The binder covers a patch of a Corynebacterium transcriptional regulator where an extended, highly charged stretch near the start of the chain runs beside nonpolar side chains from short helices, strands and loops. The sequence shown may represent only one domain of the protein.

Target sequence: MSRNHTREKFRKVRIDPGVIDQACTNLGLGDDKLGAKLRRSQTTIRQWRKGDTVPTASDLVRLQFLTGRPYSTMLICEDGGDDTDQVA

Starting minibinder, 69 residues: SSAADKMLNVYVLNVAREVIKNRGYGKVEKVARRHLAEMERLSGEFDFDEDDVKFVVRNAKKEIKRRLA

A model of the two together, with the target as the first chain:
Amino acid sequence: MSRNHTREKFRKVRIDPGVIDQACTNLGLGDDKLGAKLRRSQTTIRQWRKGDTVPTASDLVRLQFLTGRPYSTMLICEDGGDDTDQVA
Amino acid sequence: SSAADKMLNVYVLNVAREVIKNRGYGKVEKVARRHLAEMERLSGEFDFDEDDVKFVVRNAKKEIKRRLA
């Protein structure tokens, strides 16, 4: 019934800023007009790019539609860069 | 690792931000349930359950405390 993978540790995430670049390119828009299309300020778009905030669910759905990228590729886990300690 | 696991982390952050912004500290679960239900409805790709809600609520509360400390 439940999905056991939902019990993994919390990991801070951010959007891959390339998603925003691709949405802009696909639409022929700059950040200002992309923001307007998403009903977001240009400041919010910049915050997403910097990793200061993460998009909402509806924002991610719209960005997924605009870019065609799988959801798993749109997000980057920010573990402080030491997530490669996979000792066999 | 999976899209669903990464998305839960998104909701932890978004729920914490919304609760702090709106000073809704007694409403963390209500906010979490709304975010998860909205994503299920909008995407059609995710099927979150009560354990997912618990994960988001627990971690959002921790994140709120961390940001307010």

All structures and effects described here are computed, and none has been confirmed by experiment.

In the starting model, binder helix 1 reaches from target F10 and V13 across V54, L60 and L75. Helix 2 and the following loop lie against target A57, S58, V61 and Y71, while helix 3 meets target S2 and E8 to F10. Mutations are always in the binder. Each mutant is made from, and compared with, the working design, meaning the best design up to that point.

V12L is predicted to weaken binding. V12, on helix 1, rests against target F10, and with leucine there the binder can no longer be placed with confidence. Both side chains are nonpolar, so the length or branching of leucine may fit poorly beside the ring. The working design keeps valine.

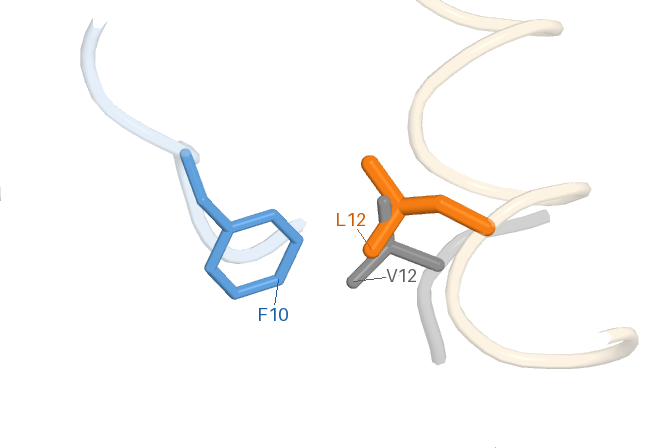
V12L beside target F10, with the old side chain in gray, the new one in orange and the target in blue. Each close-up shows one of several predicted models, with close polar atoms joined by dashes; the description keeps to bonds found in a majority of the models.

A4V leaves predicted binding about the same and is not kept. Neither alanine nor valine at this position near the binder's N terminus makes steady contact with the target, so the added bulk probably has nothing to engage.

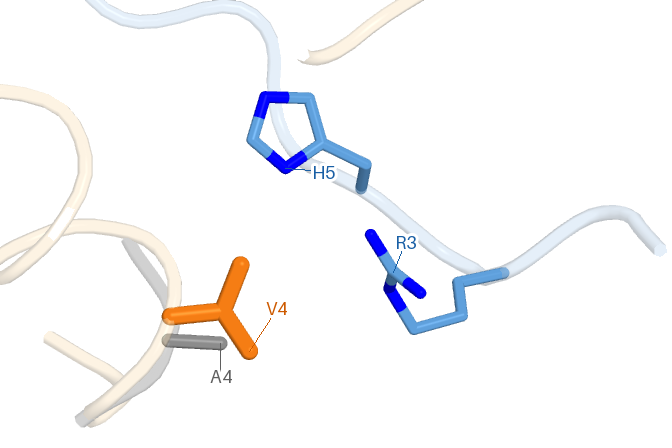
A4V with target R3 and H5.

The D5Q/L8F mutant is a poorer predicted binder. On helix 1, D5 sits near the like charge of target E8, and L8 has no consistent target partner. Glutamine should relieve the repulsion, yet the mutant's position on the target is uncertain. Either the lost charge or the bulkier ring could be responsible, and both mutations are dropped.

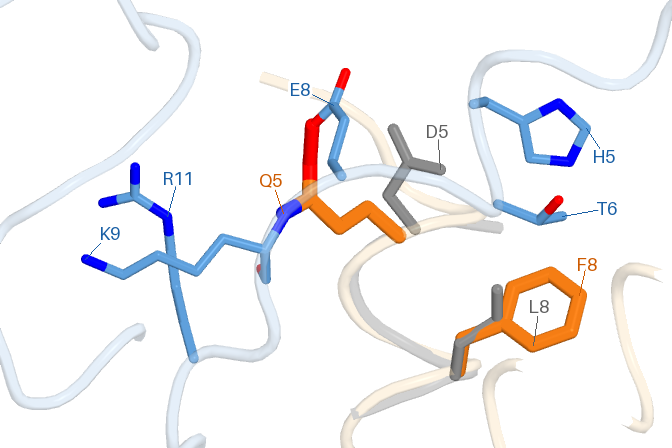
D5Q/L8F with target H5, T6, E8, K9 and R11.

V10I/F55D is also predicted to weaken binding. Binder V10, on helix 1, nestles among target V54, L60 and L75, while F55, on helix 3, lies along target E8, K9 and F10. No reliable complex emerges for the mutant. Isoleucine may crowd the nonpolar cluster, and aspartate replaces a broad ring with a negative charge near target E8, but their effects cannot be separated.

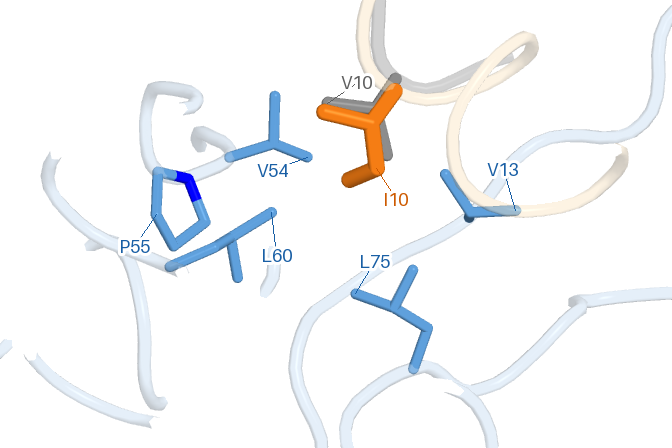
V10I among target V13, V54, P55, L60 and L75.

Combining M39I and F46Y gives a poorer predicted binder. M39, on helix 2, spans target A57, V61 and Y71, and F46, in the following loop, also touches Y71. The mutant's contacts cannot be read with confidence. A shorter, branched isoleucine may lack the reach of methionine, although the hydroxyl added at position 46 could also contribute.

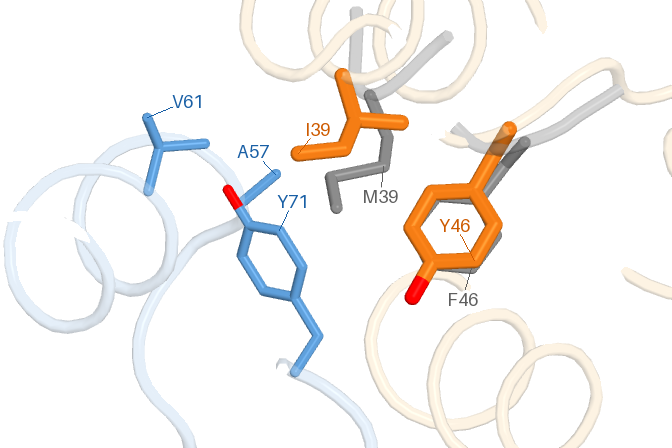
M39I/F46Y with target A57, V61 and Y71.

L8S/N59I is predicted to weaken binding greatly. L8, on helix 1, has no steady target contact, whereas N59, on helix 3, helps enclose target F10. The mutant finds no well-defined position. Serine favors a helix less than leucine does, and isoleucine changes the shape and polarity next to F10, so either mutation could account for the loss.

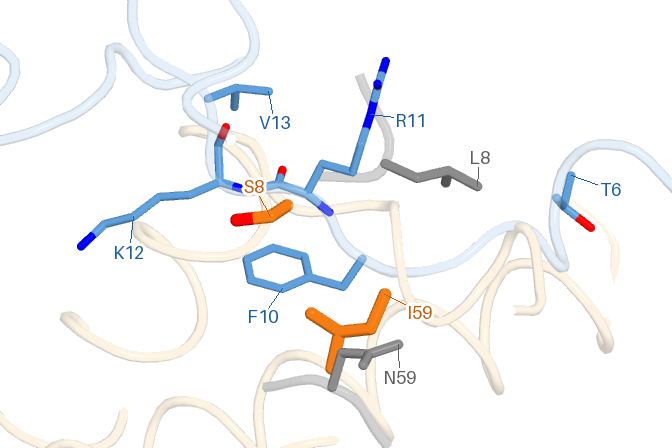
L8S/N59I, laid onto the earlier design's pose, with target T6, F10, R11, K12 and V13.

With L13F, the design becomes a poorer predicted binder. L13, on helix 1, bridges target F10, V13 and V54, joining the extended stretch to the nonpolar cluster. The phenylalanine mutant cannot be placed reliably, which suggests that a rigid ring does not suit this junction.

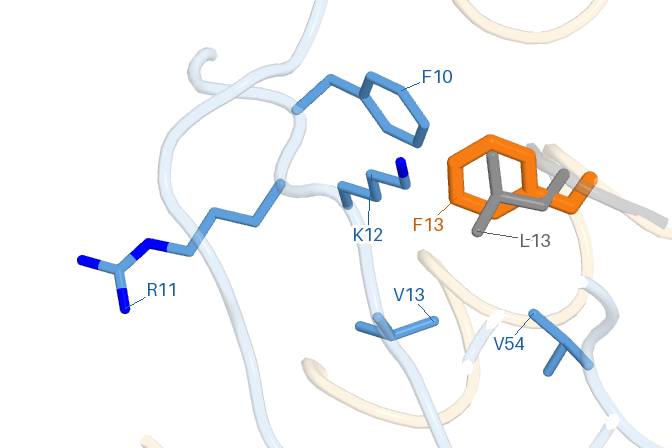
L13F with target F10, R11, K12, V13 and V54.

L13V/N59V is likewise predicted to weaken binding. Both original side chains touch target F10, from helices 1 and 3, and the arrangement with two valines is uncertain. Valine at binder position 13 may be too short to bridge target F10, V13 and V54, but the change at position 59 could matter as much. The starting sequence remains the working design.

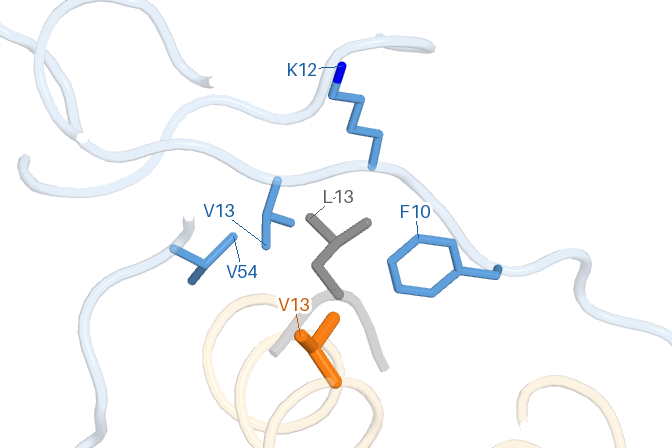
L13V with target F10, K12, V13 and V54.

F46H makes little difference to predicted binding and is not adopted. The loop phenylalanine leans on target Y71, while the more polar histidine has no lasting target contact, and binder E45 loses its contact with Y71 too. The loop therefore seems to add little to the interface.

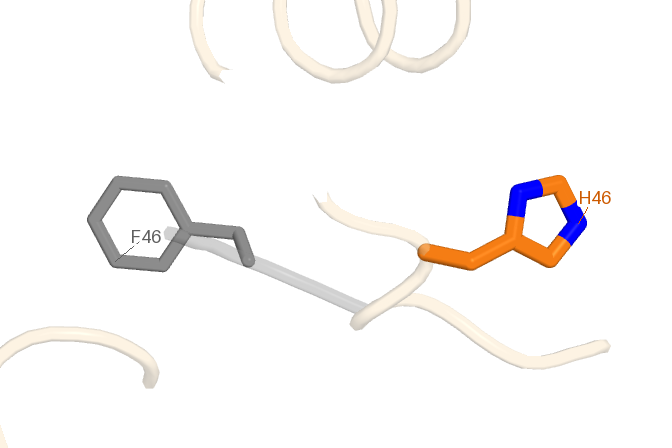
F46H, with the old binder laid onto the new pose.

The L42I/D51G mutant is about as good a predicted binder as the working design. On helix 2, L42 touches target S58, whereas isoleucine meets V61. On helix 3, glycine gives up the hydrogen bond and packing between D51 and target S2. Binder M7 also gains a contact with target A57. These changes may offset one another or may each matter little, and neither mutation is retained.

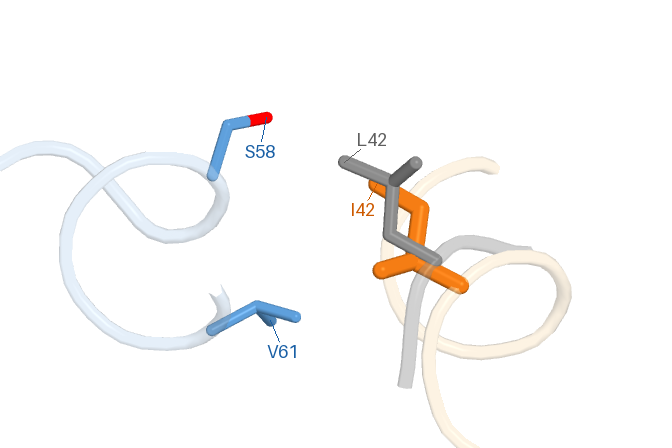
L42I with target S58 and V61.

N9T/N14H yields a much poorer predicted binder. Both asparagines sit on helix 1 and form hydrogen bonds to the target backbone, N9 at R11 and N14 at P55. N9 also fits against target F10, R11 and V13. The mutant has no dependable placement. Backbone hydrogen bonds demand precise reach and angle, which a shorter threonine or a bulkier histidine may fail to supply, though the share of each is unknown.

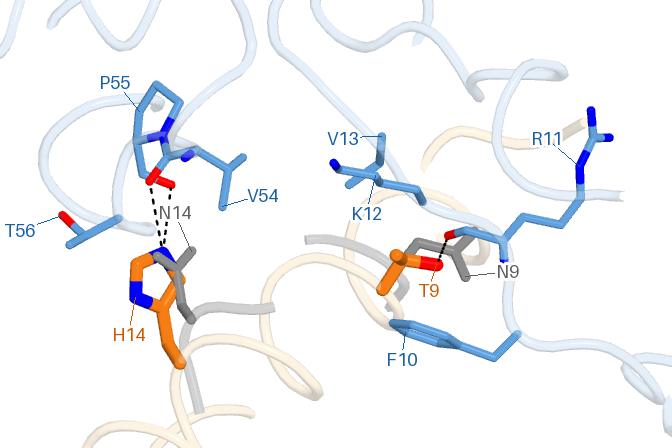
N9T/N14H with target F10 to V13 and V54 to T56.

K6L/V31A is predicted to strengthen binding. K6, on helix 1, donates hydrogen bonds to the backbone of target S72 and L75 and lies against L75 and C77, while leucine touches only S72. Position 31, on helix 2, has no steady target contact before or after. The contacts do not explain the gain. Leucine may avoid the cost of partly burying a charge, or alanine may stabilize its helix. Both mutations enter the working design.

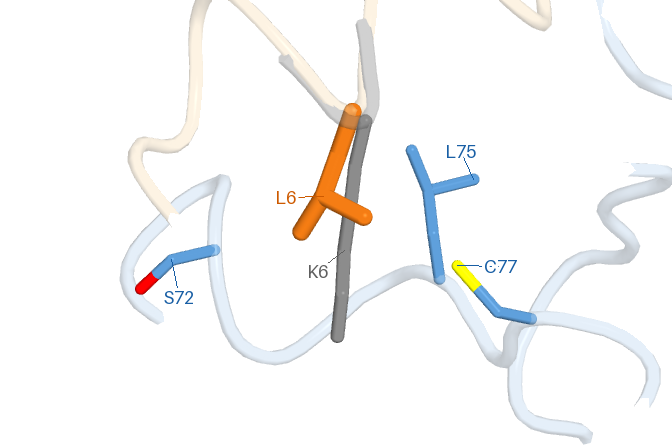
K6L with target S72, L75 and C77.

On this new background, M7L has no appreciable effect on predicted binding. M7, on helix 1, sits against target L60. Leucine only grazes L60 and L75, and binder L42 loses a contact with target V61. The site appears to tolerate looser nonpolar packing, but methionine stays in the working design.

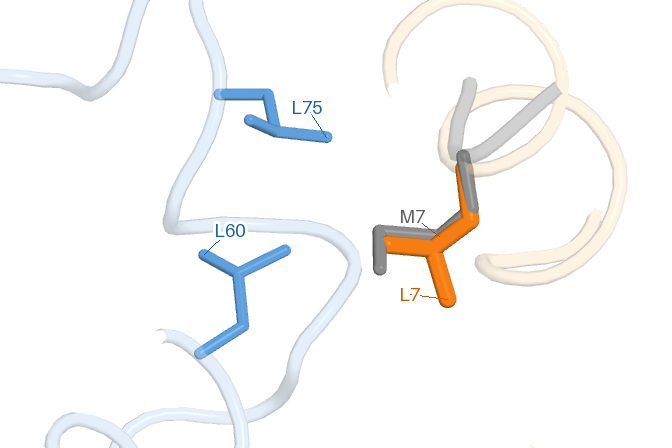
M7L with target L60 and L75.

The E63Y mutant is a poorer predicted binder. E63, on helix 3, makes no persistent target contact, whereas tyrosine reaches target F10. That added contact does not account for the decline. The ring might disturb the other side chains around F10, or glutamate might support the binder's own helix through nearby positive charges.

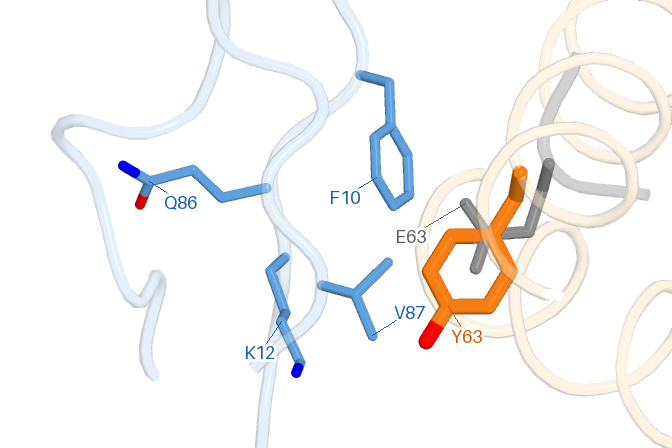
E63Y with target F10, K12, Q86 and V87.

V12A/E63K is predicted to weaken binding sharply. Alanine shortens a helix 1 side chain that rests on target F10, and lysine reverses a helix 3 charge that has no steady target partner. The resulting complex is too uncertain to interpret. Reduced cover for F10 is a plausible cause, but single mutations at both positions are also unfavorable, so neither change can be singled out. V12 and E63 remain.

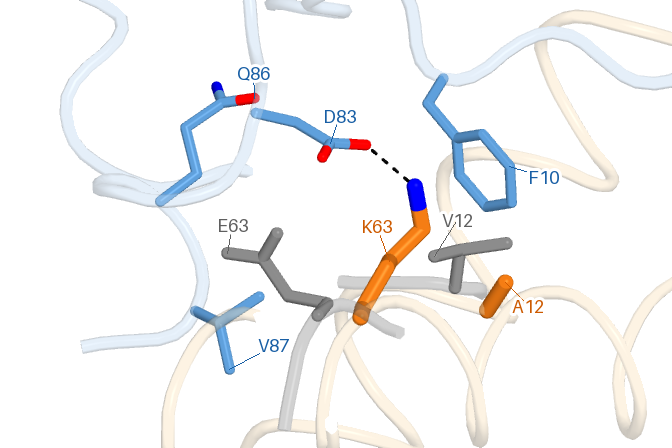
V12A/E63K with target F10, D83, Q86 and V87.

Y11F produces a far better predicted binder and joins the working design. Y11, on helix 1, touches target A57, while phenylalanine has no steady target contact, so the local contacts offer no explanation. The residues differ only by a hydroxyl, whose removal might spare a poorly satisfied polar group or let the binder's helices settle differently.

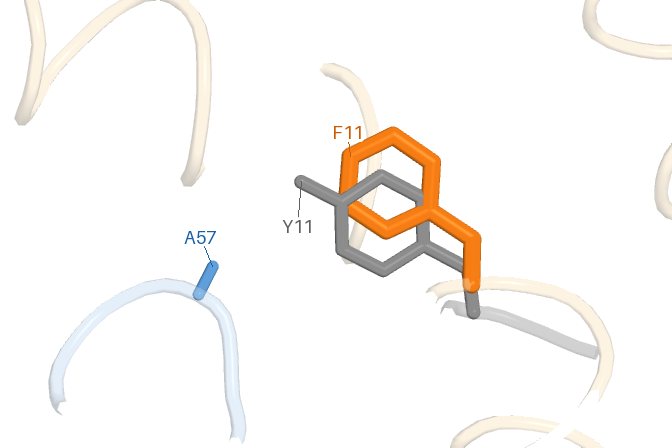
Y11F with target A57.

The best design overall carries K6L/Y11F/V31A and is a far better predicted binder than the starting design.

Final sequence: SSAADLMLNVFVLNVAREVIKNRGYGKVEKAARRHLAEMERLSGEFDFDEDDVKFVVRNAKKEIKRRLA

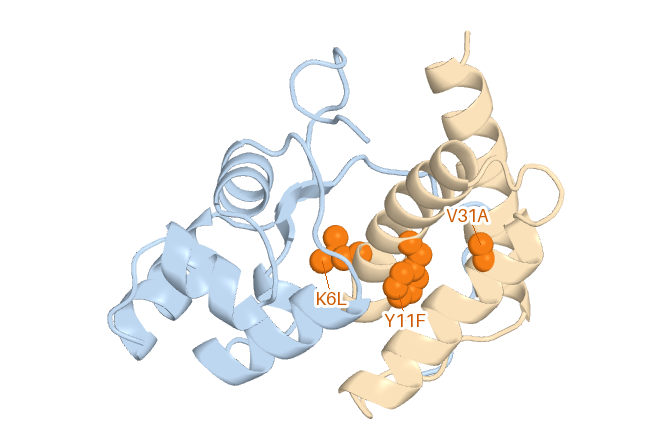
The whole final complex, with the target in pale blue, the binder in pale orange and the side chains changed by K6L/Y11F/V31A as orange spheres.

The final interface is modelled with confidence and keeps most of the starting contacts. In addition, binder D5 and D52 form salt bridges with target R3, D52 forms a hydrogen bond with target H5, and binder A3, M7 and S43 touch target Y71. The hydrogen bond from binder R17 to the backbone of target V54 is no longer seen. These differences cannot be assigned to any one mutation.

Against this target, the predictions favor a helix 1 with closely fitted aliphatic side chains: V10 against target V54, L60 and L75, V12 against target F10, and L13 between F10 and V54. They also favor keeping binder N9 and N14 as hydrogen-bond partners for the target backbone, F55 and N59 around target F10, and a flexible, nonpolar M39 across target A57, V61 and Y71. For these residues, as for V10, the evidence comes only from paired mutations. Phenylalanine is preferred to tyrosine at binder position 11, and L6 with A31 is preferred as a pair, while positions 4, 7, 42 and 51 tolerate the changes tried and position 46 accepts histidine. The predictions argue against enlarging binder V12 or L13, replacing both backbone-binding asparagines, or crowding target F10 with a tyrosine at position 63.